# Recognition of a TfoX/Sxy family protein by a helical minibinder

The target was a TfoX/Sxy family protein from Actinomadura, possibly a single domain of it.

Target sequence: MPGNPTAQELFDELAAEQLTRPDVTVGKMLQSDSLQLNGKSFAFVSKERLFLKVPAARVDELVGKGEGENCVLGGRRMREWVVVPATGTPEDRTRWRALLAESAAFIAALTDPTRKAH

Starting binder, 72 residues: PSIREEIIEIYRDLQRIIRRAKRGEITREEFRRELERLYRRFYRLLERGPDDDSLVILYALLQRAEFKYVNN

Predicted structure:
């Protein structure tokens, strides 16, 4: 098969894999899907870049290796968000699949202890 | 209003101007001005020091809208 998928096409494919989990859902924002787990958004694509919520130490690790960029809003760094540009190579699929699974697991752990709100 | 309520209001207003732009009801310059107002509300919200993850999504949506309807 010729060519690699666009970032959005790759995300849509990998999101479909995540949606087989009963606790994962989709939210729509400006024609882009946003994956949610227990109502909390954890992954989406914007402008050929994957945005993921992961532990802060993992963000630092990815950025330090040159595999991701910090998520910065008006000068404020979001410590548990990493931005991963598509490289346009087949390695994107393996890398993004693993990162999506990491993000989903992180959010599952965060939302499971929501019992501490009782 | 709460942080979450303001995020939702900015998001709702963004969707409204996008729909108007898709329908040809406002010009590129009018969209740019409306988007600038939304950015100002967003930055004022950030000054309150919130920790709501929806801020990431909202900012990305503002930037995407700018790319699509102002700069393209």
């Amino acid at each position: 098969m010729p060519g690699n998928p666009t970032a959005q096409e790759l995300f849509d494919e990998l999101a479909a894999e995540q949606l087989t989990r009963p606790d994962v859902t989709v939210g729509k924002m400006l024609q882009s899907d946003s994956l949610q787990l227990n109502g909390k958004s954890f992954a989406f694509v914007s402008k050929e870049r994957l945005f993921l919520k992961v532990p802060a130490a993992r963000v630092d690790e990815l950025v330090g290796k040159g595999e991701g960029e910090n998520c910065v809003l008006g000068g404020r760094r979001m410590r548990e968000w990493v931005v991963v540009p598509a490289t346009g190579t087949p390695e994107d699929r393996t890398r993004w699949r693993a990162l999506l699974a990491e993000s989903a697991a992180f959010i599952a752990a965060l939302t499971d202890p929501t019992r501490k709100a009782h | 209003p709460s942080i979450r309520e303001e995020i939702i209001e900015i998001y709702r207003d963004l969707q409204r101007i996008i729909r108007r732009a898709k329908r040809g009801e406002i010009t590129r310059e009018e969209f740019r001005r409306e988007l600038e107002r939304l950015y100002r509300r967003f930055y004022r919200l950030l000054e309150r020091g919130p920790d709501d993850d929806s801020l990431v999504i909202l900012y990305a949506l503002l930037q995407r809208a700018e790319f699509k309807y102002v700069n393209n």

The binder laid its third helix across the target's strands. V56, I57 and A60 gathered around target F44, L61 touched target L30, and D53 formed salt bridges with target K40 and K53. Alongside, F42 and L46 of the second helix rested on a target loop at L73. All structures and binding effects described here came from computation, not experiment.

## Y59H and R64A

In the third helix, Y59 lay against target L73, while R64 grazed target S32 and S46. For binding to the target, the pair was predicted to be beneficial, and it was kept. H59 still met L73, and A64 and F67 now touched target K47. Removing an arginine near that lysine may have eased charge repulsion.

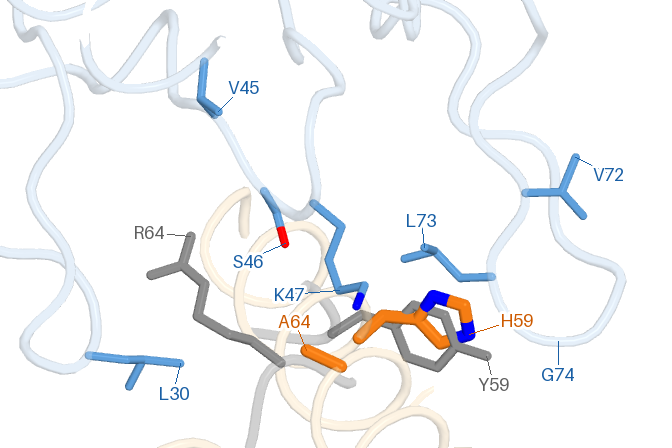
Y59H and R64A near target S46, K47 and L73, with old side chains gray, new ones orange and target residues blue. These views use one predicted model apiece and draw its polar contacts as dashes; the text counts only contacts that most of the models share.

## S54M and I57F

S54 touched target M29, and I57 touched target M29, L30, S32 and F44. In this mutant, predicted recognition improved over the best design so far, and both edits were carried forward. M54 spanned M29 and L30, while F57 reached target S34, S41 and W81 besides M29 and F44. The larger nonpolar side chains probably filled this surface more completely.

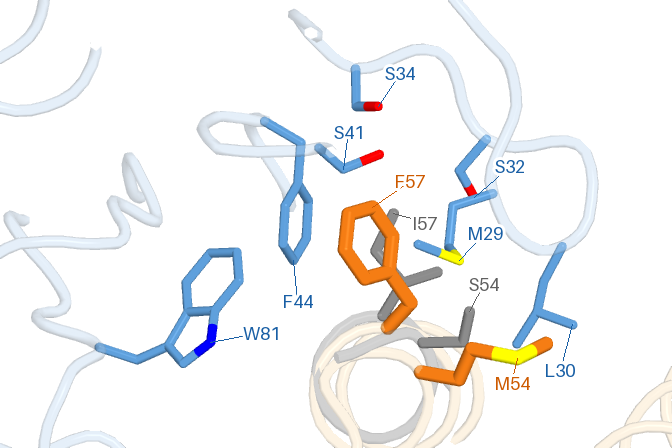
S54M and I57F beside target M29, L30, F44 and W81.

## D53S and H59I

D53 paired with target K53 and hydrogen-bonded to target W81; H59 rested on target L73. These edits produced far looser predicted binding and were discarded. No reliable binding arrangement emerged. Serine cannot replace aspartate's charge, a likely cause, although H59I may have contributed.

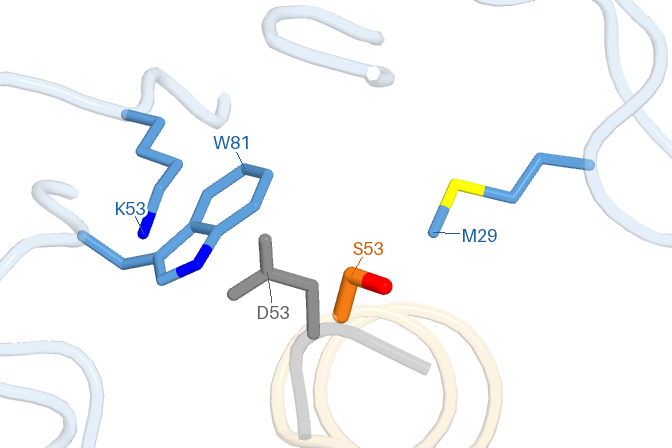
D53S with target M29, K53 and W81.

## L61K, Q63E and F67S

Along the third helix, L61 touched target L30, Q63 hydrogen-bonded to target R49, and F67 met target K47. The combination was computed to benefit binding and became the best design so far. K61 hydrogen-bonded to target S32, E63 made a salt bridge with R49, and S67 stayed against K47. Binder Y11 also gained a hydrogen bond to target Q31. Polar side chains seemed to suit this polar edge, though no edit could be credited individually.

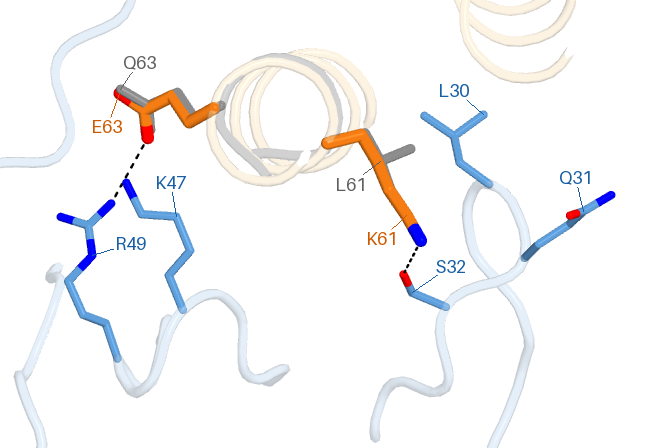
L61K and Q63E near target L30, S32 and R49.

## Y11L and L46F

Y11, in the first helix, lay against target L30 and Q31 and hydrogen-bonded to both; L46 touched target L73. Predicted recognition was much poorer than in the best design so far, and the mutant was dropped. L11 made no hydrogen bonds, F46 spread onto target R76 and M78, and binder I7 and M54 lost L30. Losing the ring at 11 or adding bulk at 46 may have unsettled the fit.

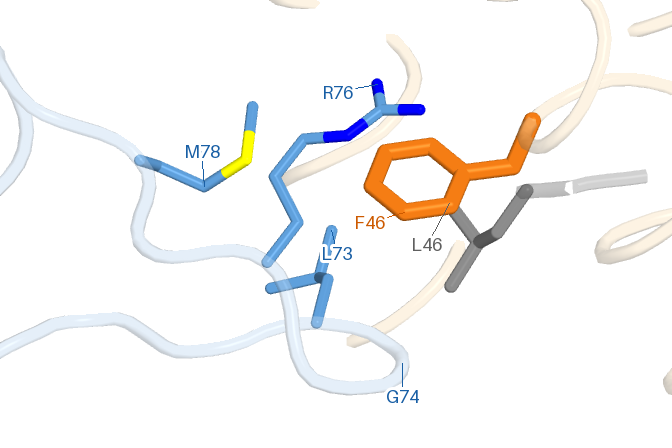
L46F beside target L73, R76 and M78.

## A21I, Y43M and F57V

A21 had no lasting target contact, Y43 touched target G74, and F57 occupied the patch around target F44. The edits gave looser modelled binding and were not kept. I21 remained off the interface and M43 still met G74, but V57 missed target S34, S41 and W81. Valine was probably too short to fill the site.

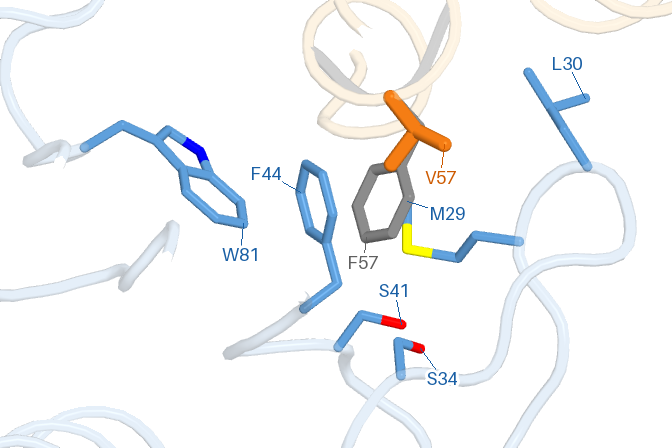
F57V facing target M29, S34, S41, F44 and W81.

## Y11F, T27G and Y43M

Y11 hydrogen-bonded to target L30 and Q31, loop residue T27 lay off the interface, and Y43 met target G74. For predicted binding the set was essentially inconsequential, and it was not adopted. F11 retained the packing without the hydrogen bonds, suggesting that the ring mattered more than its hydroxyl. M43 again touched G74, further implicating F57V in the previous mutant.

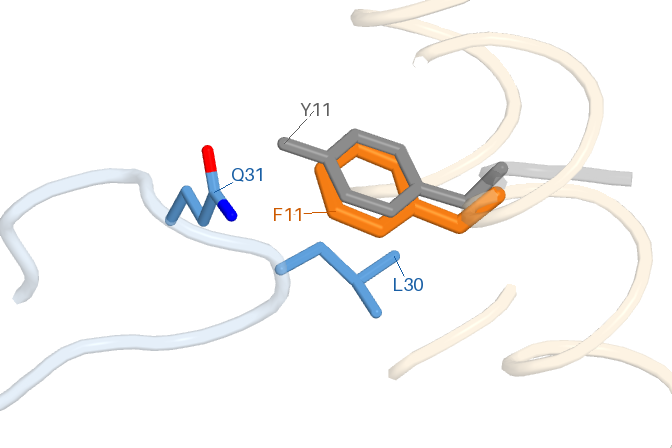
Y11F against target L30 and Q31.

## L46N, L55W and F57L

L46 rested on target L73, L55 brushed target L73 and R76, and F57 reached from target M29 to W81. Computed recognition fell below that of the best design so far, which was retained. N46 traded L73 for a hydrogen bond to R76, and W55 met L73 and target M78. However, L57 fell short of W81, and binder D53 ceded its salt bridge with target K53 to binder D52. The new contacts apparently did not repay these losses.

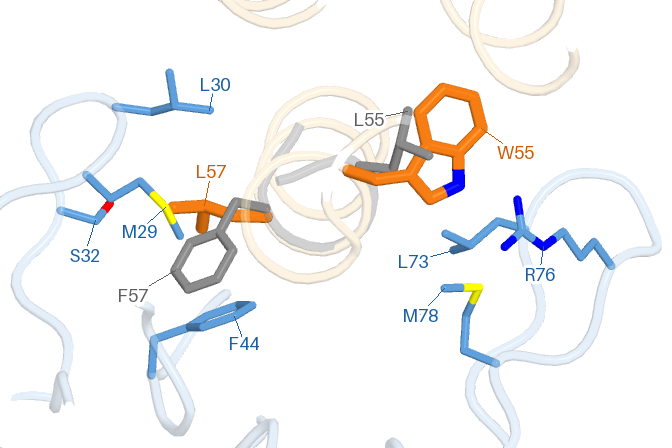
F57L and L55W among target M29, F44, L73 and M78.

## Y11L, M54W and H59W

Y11 bound target L30 and Q31, M54 covered target M29 and L30, and H59 touched target L73. Together the edits produced much looser predicted binding and were rejected. W59 kept L73, but L11 and W54 touched only M29, and binder I7 also left L30. As in the earlier Y11L mutant, poorer coverage of L30 was a plausible cause, though the bulky tryptophans could share the blame.

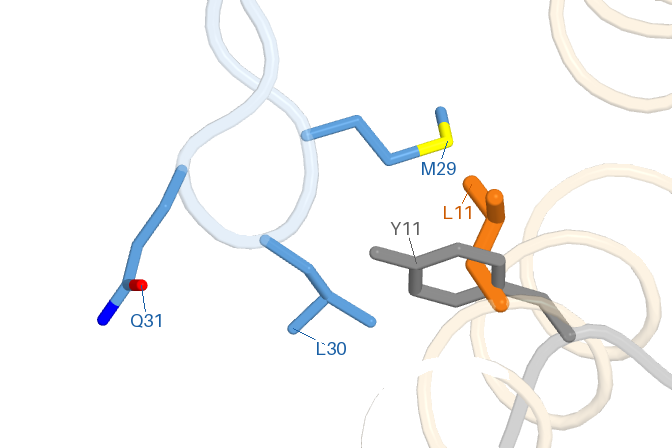
Y11L near target M29, L30 and Q31.

## E6R and E47D

Neither E6 in the first helix nor E47 in the second held a steady target contact. The predicted effect on binding was negligible, and the pair was left out. Both replacements stayed clear of the target, which probably explained the tolerance even of a charge reversal.

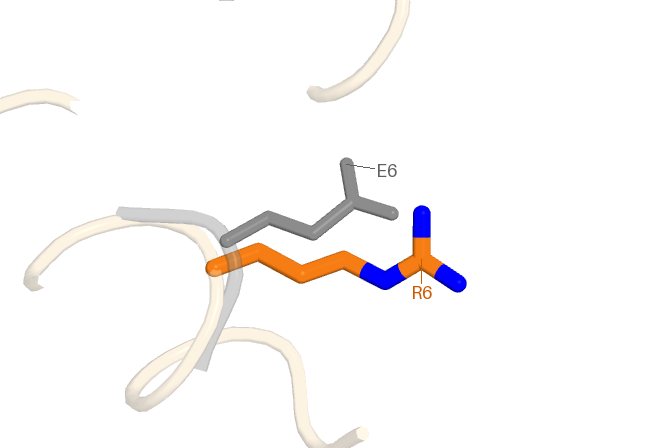
E6R, with no target residue close enough to draw.

## I10V and Y11F

I10 made no persistent target contact, whereas its neighbor Y11 engaged target L30 and Q31. Modelled recognition roughly equalled that of the best design so far, which stayed in place. V10 remained off the interface and F11 packed against both target residues, again suggesting that the hydroxyl was dispensable.

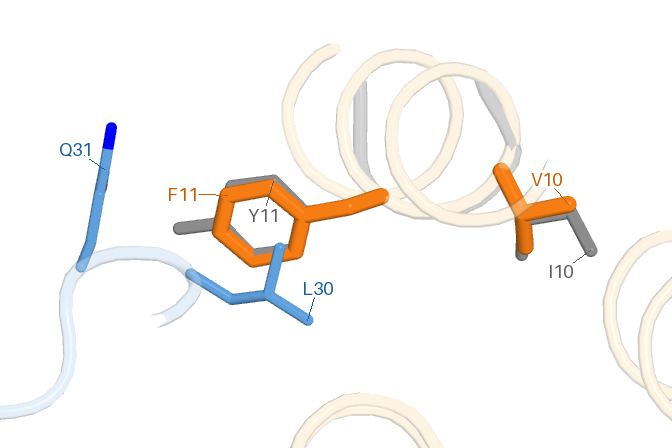
Y11F and I10V near target L30 and Q31.

## D51A, F57D and L58K

Loop residue D51 skimmed target R76, F57 sat against target M29, F44 and W81, and L58 touched target L30. The mutant was predicted to bind far more loosely and was abandoned. It could not be placed on the target with any certainty. Charges at 57 and 58 would have to shed water against largely nonpolar partners, a likely penalty.

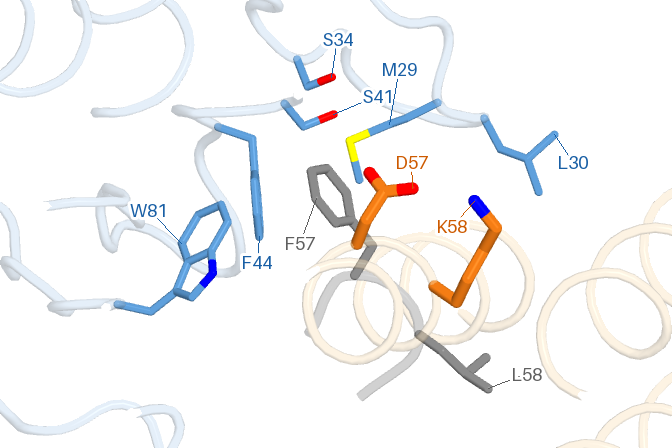
F57D and L58K with target M29, L30, F44 and W81.

## Y11F, D51E and D53R

Y11 contacted target L30 and Q31, D51 grazed target R76, and D53 bridged target K40 and K53. For binding, the set was predicted to be severely harmful, and it was discarded. The complex again lacked a dependable structure. Since Y11F had been tolerated and D51E preserved charge, the likeliest cause was an arginine facing the target's lysines.

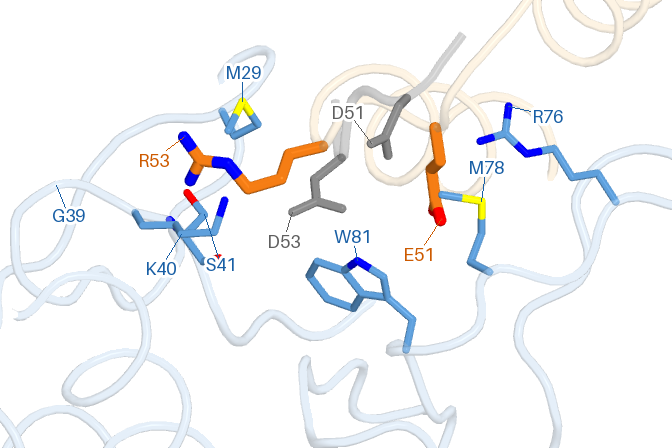
D53R and D51E, laid onto the earlier design's pose, near target K40, R76 and W81.

## Y11N, F42I and F57Y

Y11 met target L30 and Q31, F42 touched target L73, and F57 lay against target F44 and its neighbors. Predicted recognition was poorer than in the best design so far, so none was retained. N11 kept only L30, I42 lost the target, and Y57 no longer reached target S34, S41 or W81. Tyrosine's hydroxyl may not have fitted where phenylalanine did, but any of these losses could have mattered.

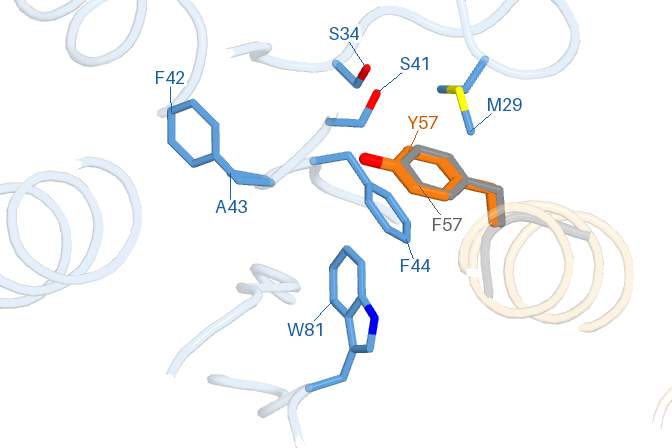
Y57 replacing F57 near target S34, S41, F44 and W81.

## H59V and K61Q

H59 leaned on target L73, and K61 hydrogen-bonded to target S32. The pair produced looser computed binding and was set aside. V59 kept L73, and Q61 bonded to both S32 and the backbone of target L30, although binder I7 lost L30. The contacts did not clearly explain the decline; valine's low helix propensity was one possibility.

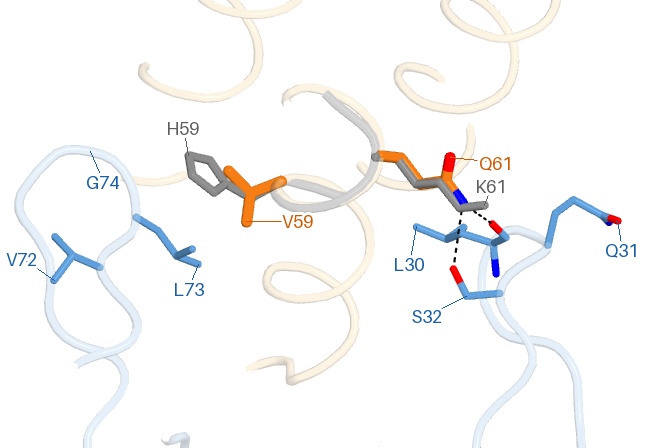
K61Q and H59V near target L30, S32 and L73.

## F57I, H59Y and A64E

F57 extended to target W81, H59 touched target L73, and A64 met target K47. These edits, two of them reversions, were predicted to harm binding and were not kept. Y59 held L73 and E64 added a hydrogen bond to target S46, but I57 missed target S34, S41 and W81. Incomplete filling of that patch again seemed a likely reason.

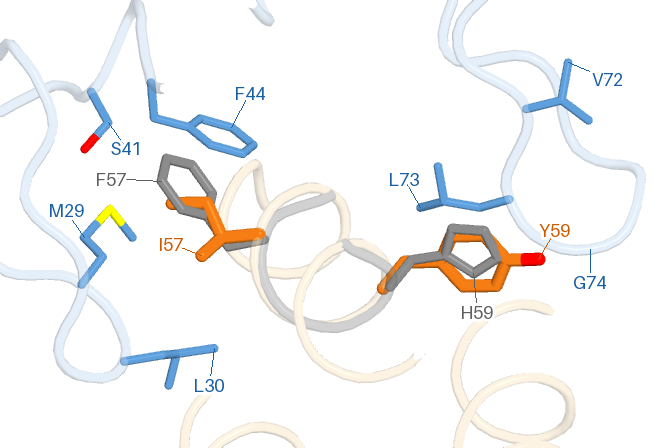
F57I and H59Y beside target M29, S41, F44 and L73.

## Y43E and G49A

Y43 rested on target G74, and loop residue G49 brushed target R76. Predicted recognition was about equal to that of the best design so far, and the edits were not adopted. E43 only skimmed G74 and A49 had no steady contact, suggesting that both positions were peripheral.

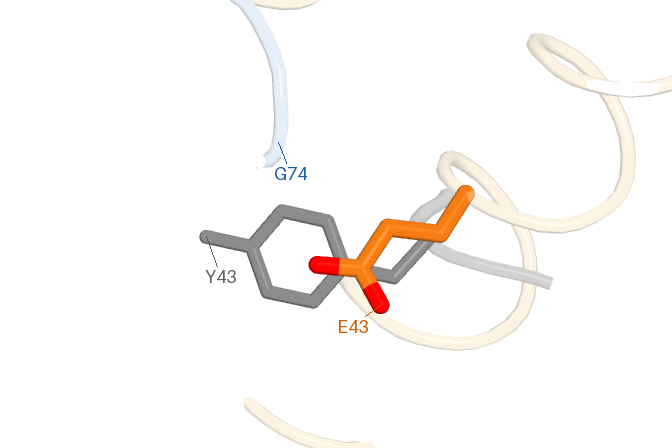
Y43E next to target G74.

## What the target wants from a binder

The best design overall carried S54M, I57F, Y59H, L61K, Q63E, R64A and F67S. It had a confidently modelled interface and was predicted to bind far better than the start.

Final sequence: PSIREEIIEIYRDLQRIIRRAKRGEITREEFRRELERLYRRFYRLLERGPDDDMLVFLHAKLEAAESKYVNN

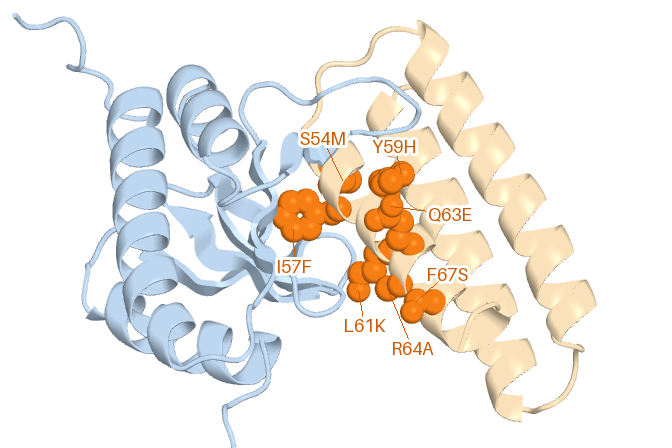
The final complex, with the target pale blue, the binder pale orange and side chains that differ from the start as orange spheres.

The predictions favored a nonpolar center on the binder's third helix: V56 and A60 against target F44, M54 and L58 against target L30, and phenylalanine at 57, reaching target S34, S41 and W81. Beside it, they favored aspartate at 53, facing target K40 and K53, and an aromatic ring at 11, tyrosine or phenylalanine, over target L30 and Q31. Binder F42, L46 and H59 covered target L73. Toward the helix's end, the preferred combination was polar or small: K61 at target S32, E63 at target R49, and A64 and S67 at target K47. Binder position 43 tolerated varied side chains.

Because edits always came in groups, individual preferences remained inferences. The predictions argued most strongly against removing or reversing the charge at 53, placing charges at 57 and 58, and substituting leucine at 11. They also disfavored every tested replacement of F57, even tyrosine.